Redesigning a minibinder for a RimJ/RimL acetyltransferase

The starting design was a 64-residue minibinder that laid two helices against its target, a RimJ/RimL family N-acetyltransferase from Actinomycetes. All the structures and binding outcomes here came from computation, and none from measurement.

Target sequence: MLTPISPVVAVGAMRTTGQPRLHAGELVLRPWNADDVAVVVEAFRDPAIQLWNLEGELGEDQAARLIGVWQARWRLETGASWAVTEQGVVLGRVGLRTVDLALGIGEVAYWTLPAARRRGVTARAVSELARWALDDLGLHRLELRHSMANVASCRVAGRAGFTAEGVLRSALLHADGWHDMHIHGLVR

Starting binder: MSRYTREAIEDFARAIRNHARYKGIKLSEVTLDEMREKAAVLLAWLLSEEERERLVRFYKEKFK

This is the structural model for those sequences.
């Protein structure tokens, strides 16, 4: 009889602890809370965030529910989401849009508010997230997927130490049609 | 079904499996009420109560 493969990360590794604050220089990555509803509404009014994240405008009730989903995913160990802040001001979002503790794999996702773009904020936040996910949580592999048309995401992946692993042709439908998706991996 | 809805349902299924593992119980031992609680938290922003109940009953049967 074959012995099942043990989980890469044991169930409980997240839910028995509070979601940590992470630090990347002057950036603080903190858990989302109810005070963030307005900035989430603002983010989803931005056309680039809408396009790349496949979501239209959110009302306040929807944004509040989404924050609740992000908080619940930590407790349920299926995802982890941080507000990226500088001196208390939210600049964007970074996190693991999926987590599989047993398989030891996570998928990185992020968005950046227009005023915070082109300042290296996203790459620094993703680097610290990756360090925490691989070194502290103990995941084995992180994935990052983005539209080939999203050149900024390609640069973020490179700066955060991800390796390009290929292109999935016509892999995800966006508002303007099907996009080829670039796949990056980071393995510990 | 939208991509968001499909991904949220997959997340719900994973949450149920994580719950069973954490409690040291079989998937068949996760109660309807435990599943309903997780569906409300994860899916109510996308699915009606009726849709969530159908989903919960589908997974309860699947995990039998």

The binder's first helix ran from the target's L54 and E55, past R97, R73 and T78, to a patch around V11. Its second helix followed the target helix carrying R65, V69, A72 and L76, and both helices touched L76. Each round mutated the best design so far and was compared with it. Mutations always refer to the binder.

Round 1. D11E lengthened an acid that formed a salt bridge with the target's R73 and a hydrogen bond with T78, while A15S added a hydroxyl against the target's L76. Predicted affinity was compromised, and the pair was dropped. E11 kept the aspartate's contacts, but S15 only grazed L76 and T78. A polar group may have suited the leucine poorly.

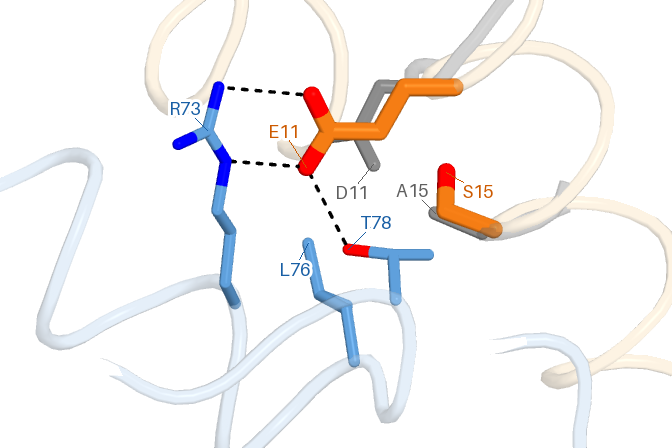
D11E and A15S near target R73, L76 and T78, with old side chains gray, new ones orange and target residues blue. In every panel, a dashed line is a polar contact in that particular model; the text goes by what most predictions agree on, which may be fewer bonds.

Round 2. R3Q neutralized an arginine lying on the target's L54 and L172, near the like-charged R97. V41F enlarged the residue facing the target's A72. The variant was predicted to be strongly affinity-lowering and was discarded. It found no reliable binding position, possibly because a ring could not fit so close to the target helix.

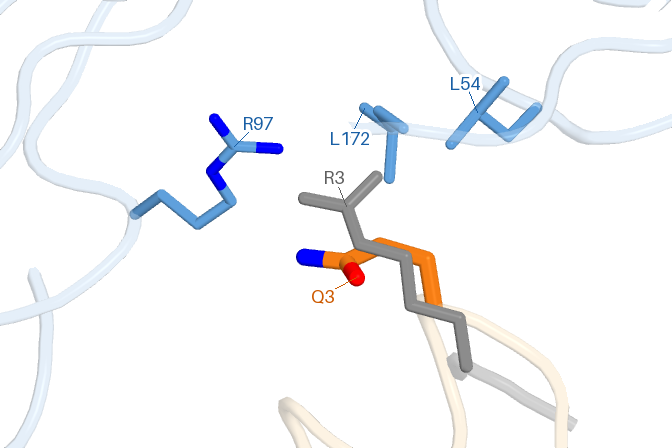
R3Q with target L54, R97 and L172.

Round 3. L42E replaced a leucine resting on the target's L76, and A44D an alanine whose backbone hydrogen-bonded to the target's R65. After these mutations, predicted affinity was far lower, so neither was kept. The complex could not be modelled with confidence. Despite the target's nearby arginines, putting a charge against L76 was probably costly.

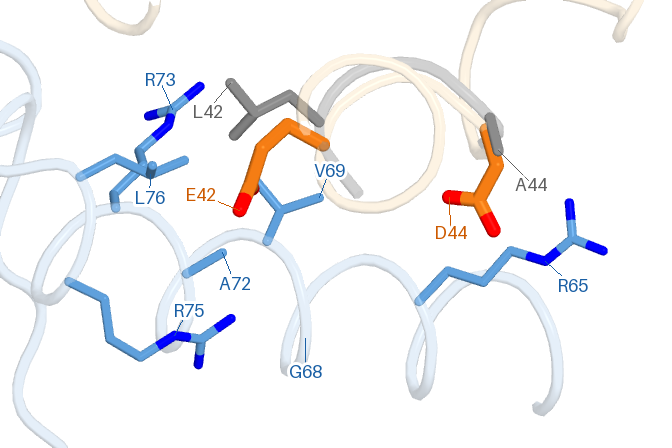
L42E and A44D overlaid on the earlier pose, along the target helix from R65 to L76.

Round 4. L27P altered a loop residue with no lasting target contact, A44G trimmed the alanine by the target's R65, and W45F shrank a ring covering R65, L66 and V69. Swapping these in left a much weaker predicted binder, which was set aside. P27 and G44 held no stable contacts, and F45 reached only R65. Uncovering the hydrophobic L66 and V69 may have hurt, as may a proline in the loop.

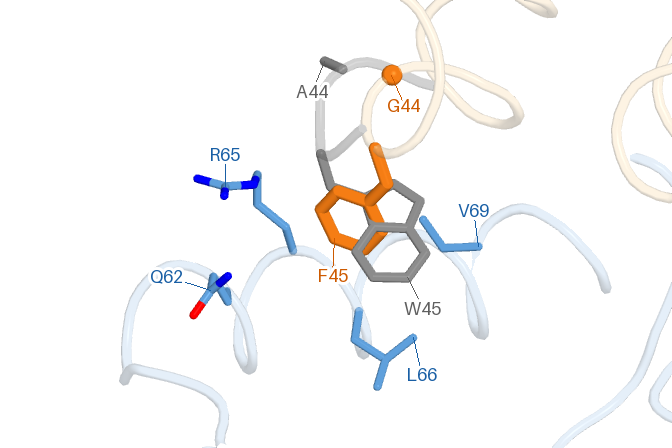
W45F and A44G with target Q62, R65, L66 and V69.

Round 5. Y4I removed a tyrosine that hydrogen-bonded to the target's N53 backbone and leaned on L54 and E55. With it came A15Y, facing the target's L76, and W45V, over R65, L66 and V69. Predicted affinity fell far below that of the best design so far, and all three were dropped. No dependable pose emerged. Crowding at position 15 was one plausible cause.

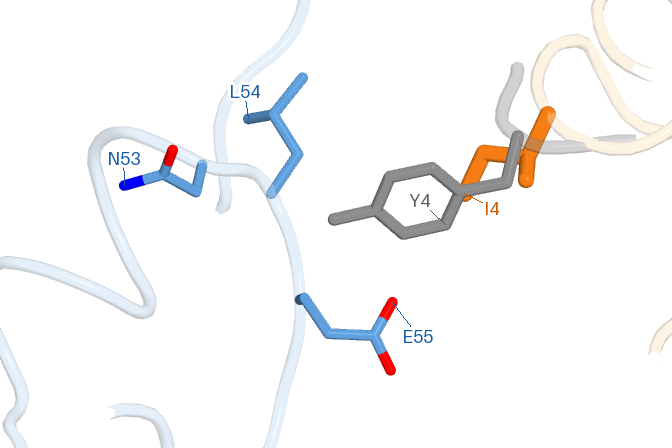
Y4I overlaid on the earlier pose, with target N53, L54 and E55.

Round 6. A15V and V41W added bulk against the target's L76 and A72, respectively. Predicted affinity was badly compromised, and the starting design stayed. The variant had no convincing docked position, suggesting that one or both sites lacked room.

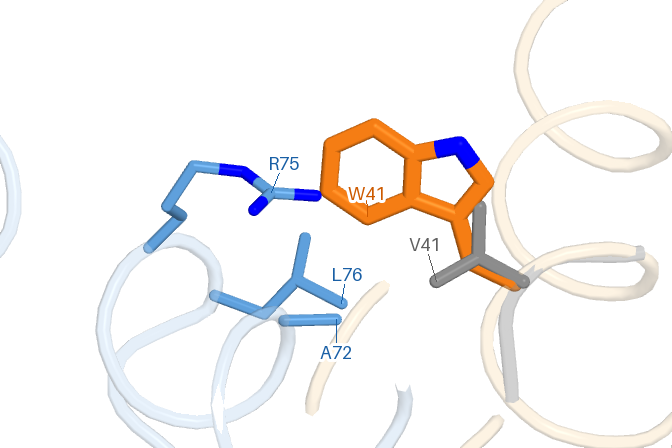
V41W overlaid on the earlier pose, with target A72, R75 and L76.

Round 7. Y22W enlarged the ring lying on the target's V11, G12, R15 and T16, and V41A shortened the valine facing A72. The pair was predicted to be affinity-enhancing and became the best design so far. W22 covered the same patch, while A41 only brushed V69, A72 and L76. The binder's N18 gained contact with V11, though its D11 lost the hydrogen bond to T78. A broader ring, more clearance at 41, or both could explain the gain.

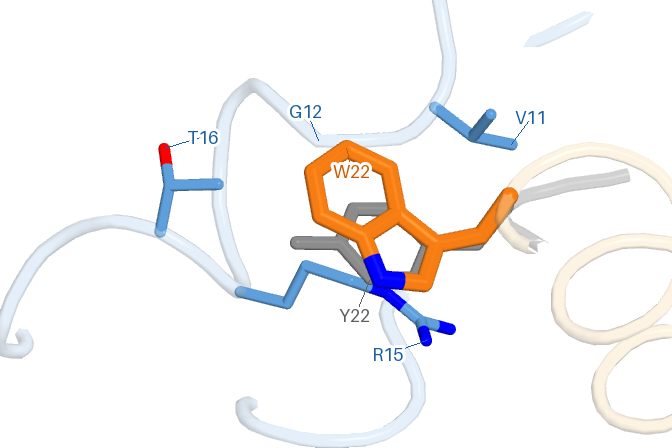
Y22W with target V11, G12, R15 and T16.

Round 8. Y4L replaced the tyrosine on the target's N53 and L54, and D11Q neutralized the partner of R73. N18Q lengthened a residue that touched the target's V11 and hydrogen-bonded to the backbone of L76 and E77. Afterward, predicted affinity was lower, and none was retained. L4 touched only E55, Q11 traded its salt bridge for hydrogen bonds to T78 and the R97 backbone, and Q18 bonded to E77 but lost the backbone bonds. The binder's R14 also left the target's D100. The new bonds apparently did not repay these losses.

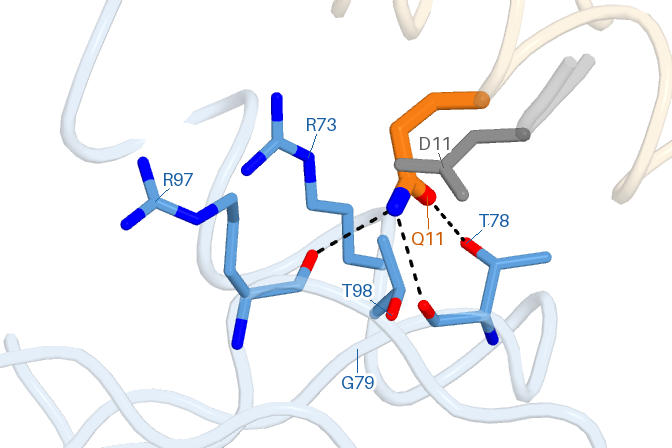
D11Q with target R73, T78, G79, R97 and T98.

Round 9. R14Q replaced an arginine resting on the target's D100, and L42Y put a ring where leucine met R73 and L76. Swapping them in made a far weaker predicted binder, so both were dropped. With no trustworthy pose, lost charge near D100 and crowding at 42 both remained possible causes.

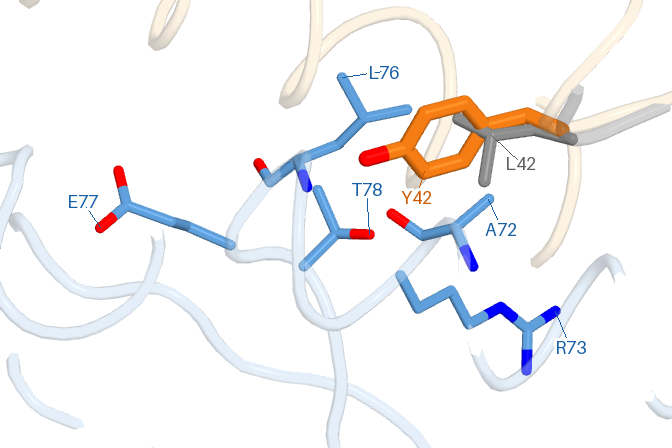
L42Y overlaid on the earlier pose, with target A72, R73, L76, E77 and T78.

Round 10. R3Y removed the positive charge beside the target's R97 and L172, and L42M unbranched the side chain on R73 and L76. Compared with the best design so far, predicted affinity was much lower, and the variant was rejected. Y3 still touched L172, but M42 met only L76. The binder's Y4 lost its bond to N53, and its D11 came off T78, hinting that the first helix sat less well.

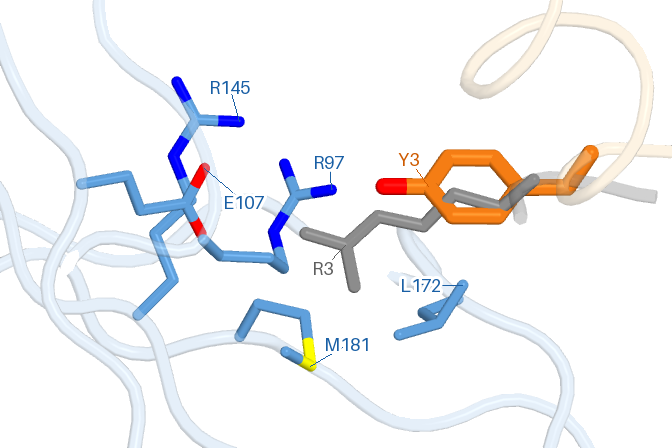
R3Y with target R97, E107, R145, L172 and M181.

Round 11. D11E again extended the acid paired with the target's R73, this time with L42K replacing the leucine on R73 and L76. Predicted affinity was severely compromised, and neither went forward. The binding position became uncertain. Since E11 had kept its contacts in round 1, a lysine beside the positive R73 was the likelier problem.

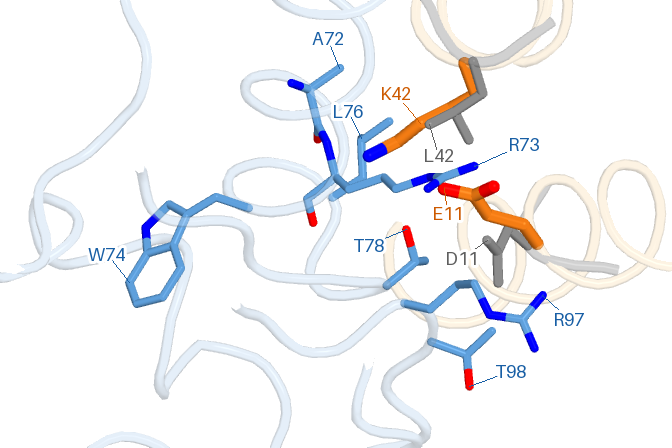
D11E and L42K overlaid on the earlier pose, with target residues including R73, L76 and T78.

Round 12. R3W put a large ring in place of the arginine by the target's R97 and L172, and L42V shortened the leucine on R73 and L76. The variant was predicted to be affinity-lowering and was not kept. W3 lay against L54, R97 and L172, but V42 scarcely reached V69 and L76. The looser fit at 42 may have outweighed the ring's contacts.

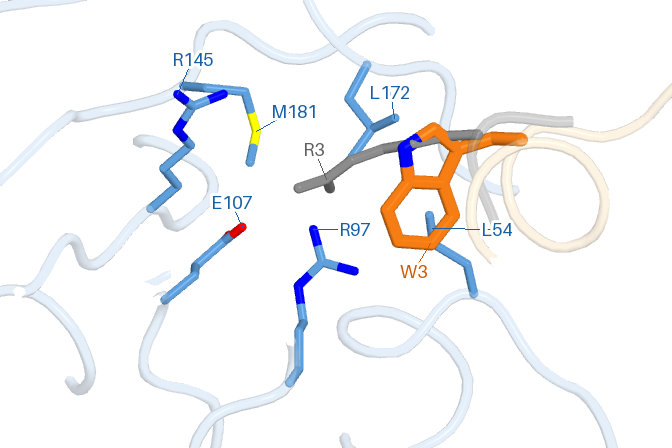
R3W with target residues including L54, R97 and L172.

Round 13. D11S removed the acid paired with the target's R73, R21L replaced an arginine on V11, and A44V enlarged an alanine that just grazed R65. After these mutations, predicted affinity was lower, and they were discarded. S11 only skimmed T78 and T98, L21 stayed on V11, and V44 added little. Although the binder's W45 gained contact with E55, the missing salt bridge probably mattered more.

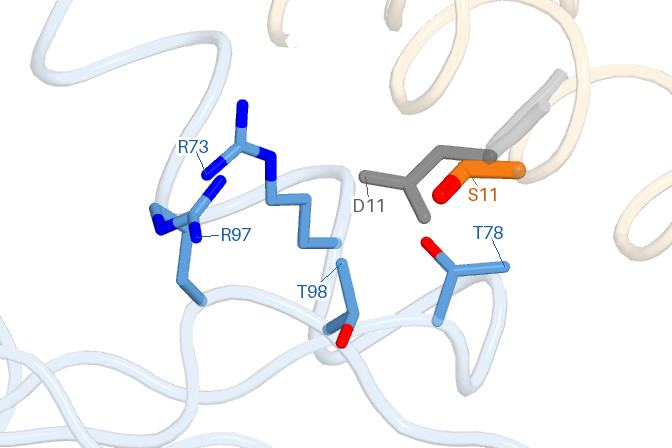
D11S with target R73, T78, R97 and T98.

Round 14. R21A cut back the arginine on the target's V11, and W45I replaced the tryptophan over R65, L66 and V69. Swapping them in gave a stronger predicted binder, the new best design so far. Both smaller residues kept their partners, so isoleucine evidently could span the patch that phenylalanine had not. The binder's R14 also came near the like-charged R73. The contacts did not explain the gain.

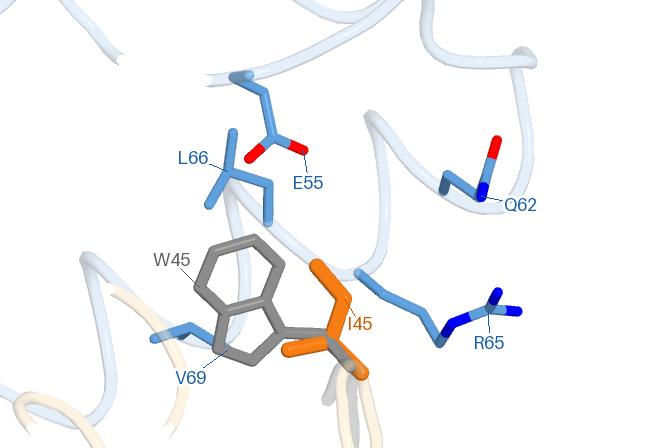
W45I with target E55, Q62, R65, L66 and V69.

Round 15. Y4F removed the hydroxyl from the tyrosine on the target's N53, L54 and E55, and A15L enlarged the alanine against L76. Predicted affinity was far below that of the best design so far, and both were dropped. No credible pose was found, consistent with the earlier rounds that put bulk at 15.

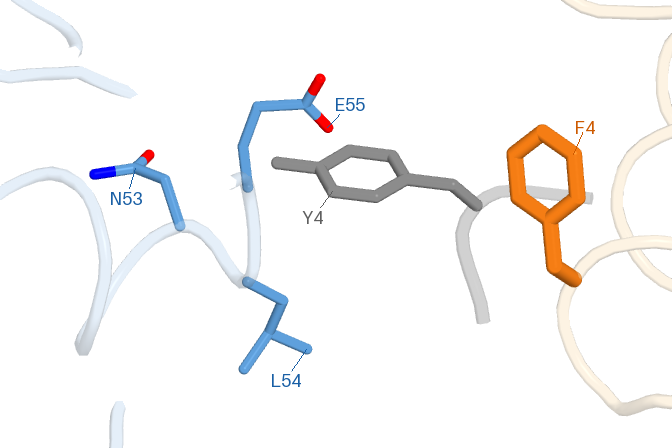
Y4F overlaid on the earlier pose, with target N53, L54 and E55.

Round 16. Y4K placed a positive charge where tyrosine met the target's N53, L54 and E55. K38I replaced a lysine on L76, and A44G trimmed an alanine that by then had no stable contact. Predicted affinity improved, and all three were carried forward. K4 formed a salt bridge with E55, I38 rested on L76, and G44 stayed clear of the target. The binder's D11 regained its hydrogen bond to T78. The charge pair and a more hydrophobic partner for L76 were both plausible contributors.

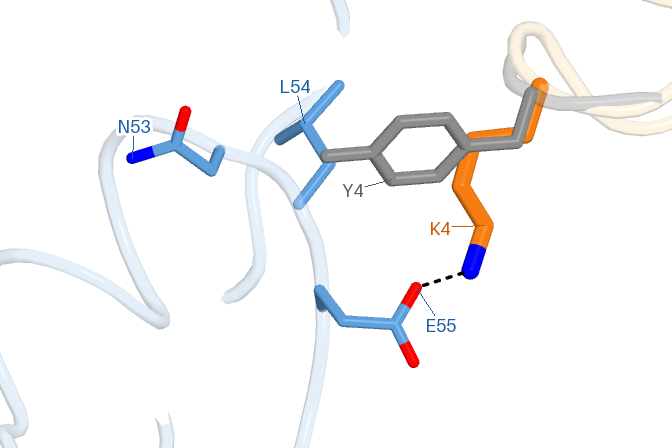
Y4K with target N53, L54 and E55.

Round 17. R14A removed an arginine that now formed a salt bridge with the target's D100 and a hydrogen bond to the V99 backbone. N18H replaced the asparagine touching V11 and bonded to the backbone of L76 and E77. The variant was predicted to be strongly affinity-lowering and was dropped. It had no reliable pose, perhaps because two polar anchors were disturbed at once.

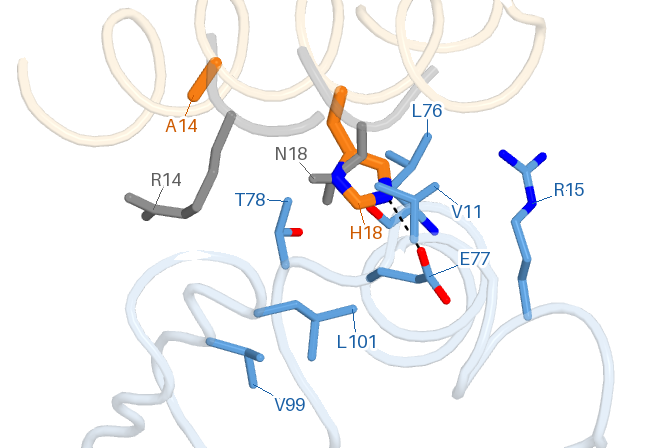
N18H and R14A overlaid on the earlier pose, with target residues including V11, L76, E77 and V99.

The best design overall came from round 16 and carried Y4K, R21A, Y22W, K38I, V41A, A44G and W45I. It had a confidently modelled interface and was predicted to bind far better than the start.

Final binder: MSRKTREAIEDFARAIRNHAAWKGIKLSEVTLDEMREIAAALLGILLSEEERERLVRFYKEKFK

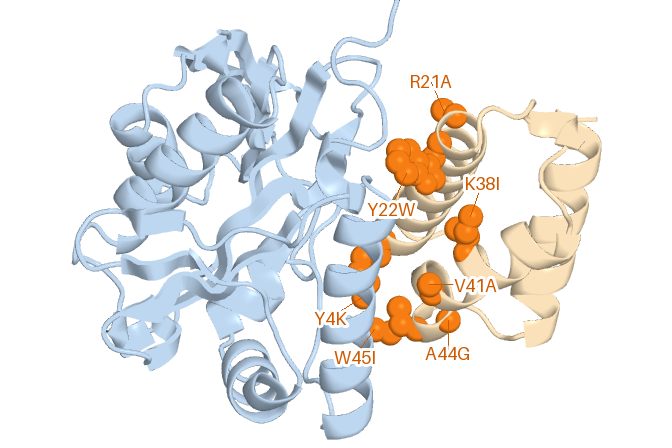
The final complex, with the target pale blue, the binder pale orange and side chains that differ from the start as orange spheres.

No mutation was tested alone, so the lessons rest on patterns across rounds. On the first helix, the predictions favored charges matched to the target: K4 for E55, the never-mutated E7 for R97, D11 for R73 and R14 for D100. They also favored N18 against the backbone of L76 and E77, and a broad ring at 22, with a small neighbor at 21, over the V11 patch. R3 survived every replacement despite sitting near R97.

Along the target helix, the predictions favored well-fitted hydrophobic side chains: A15, I38 and L42 around L76, and I45 on R65, L66 and V69, with small residues at 41 and 44. They argued against anything larger than alanine at 15, rings at 41, and removing the charge at 11 or 14. Leucine at 42 looked hard to replace, since every variant with a charged, aromatic, shorter or unbranched residue there had lower predicted affinity.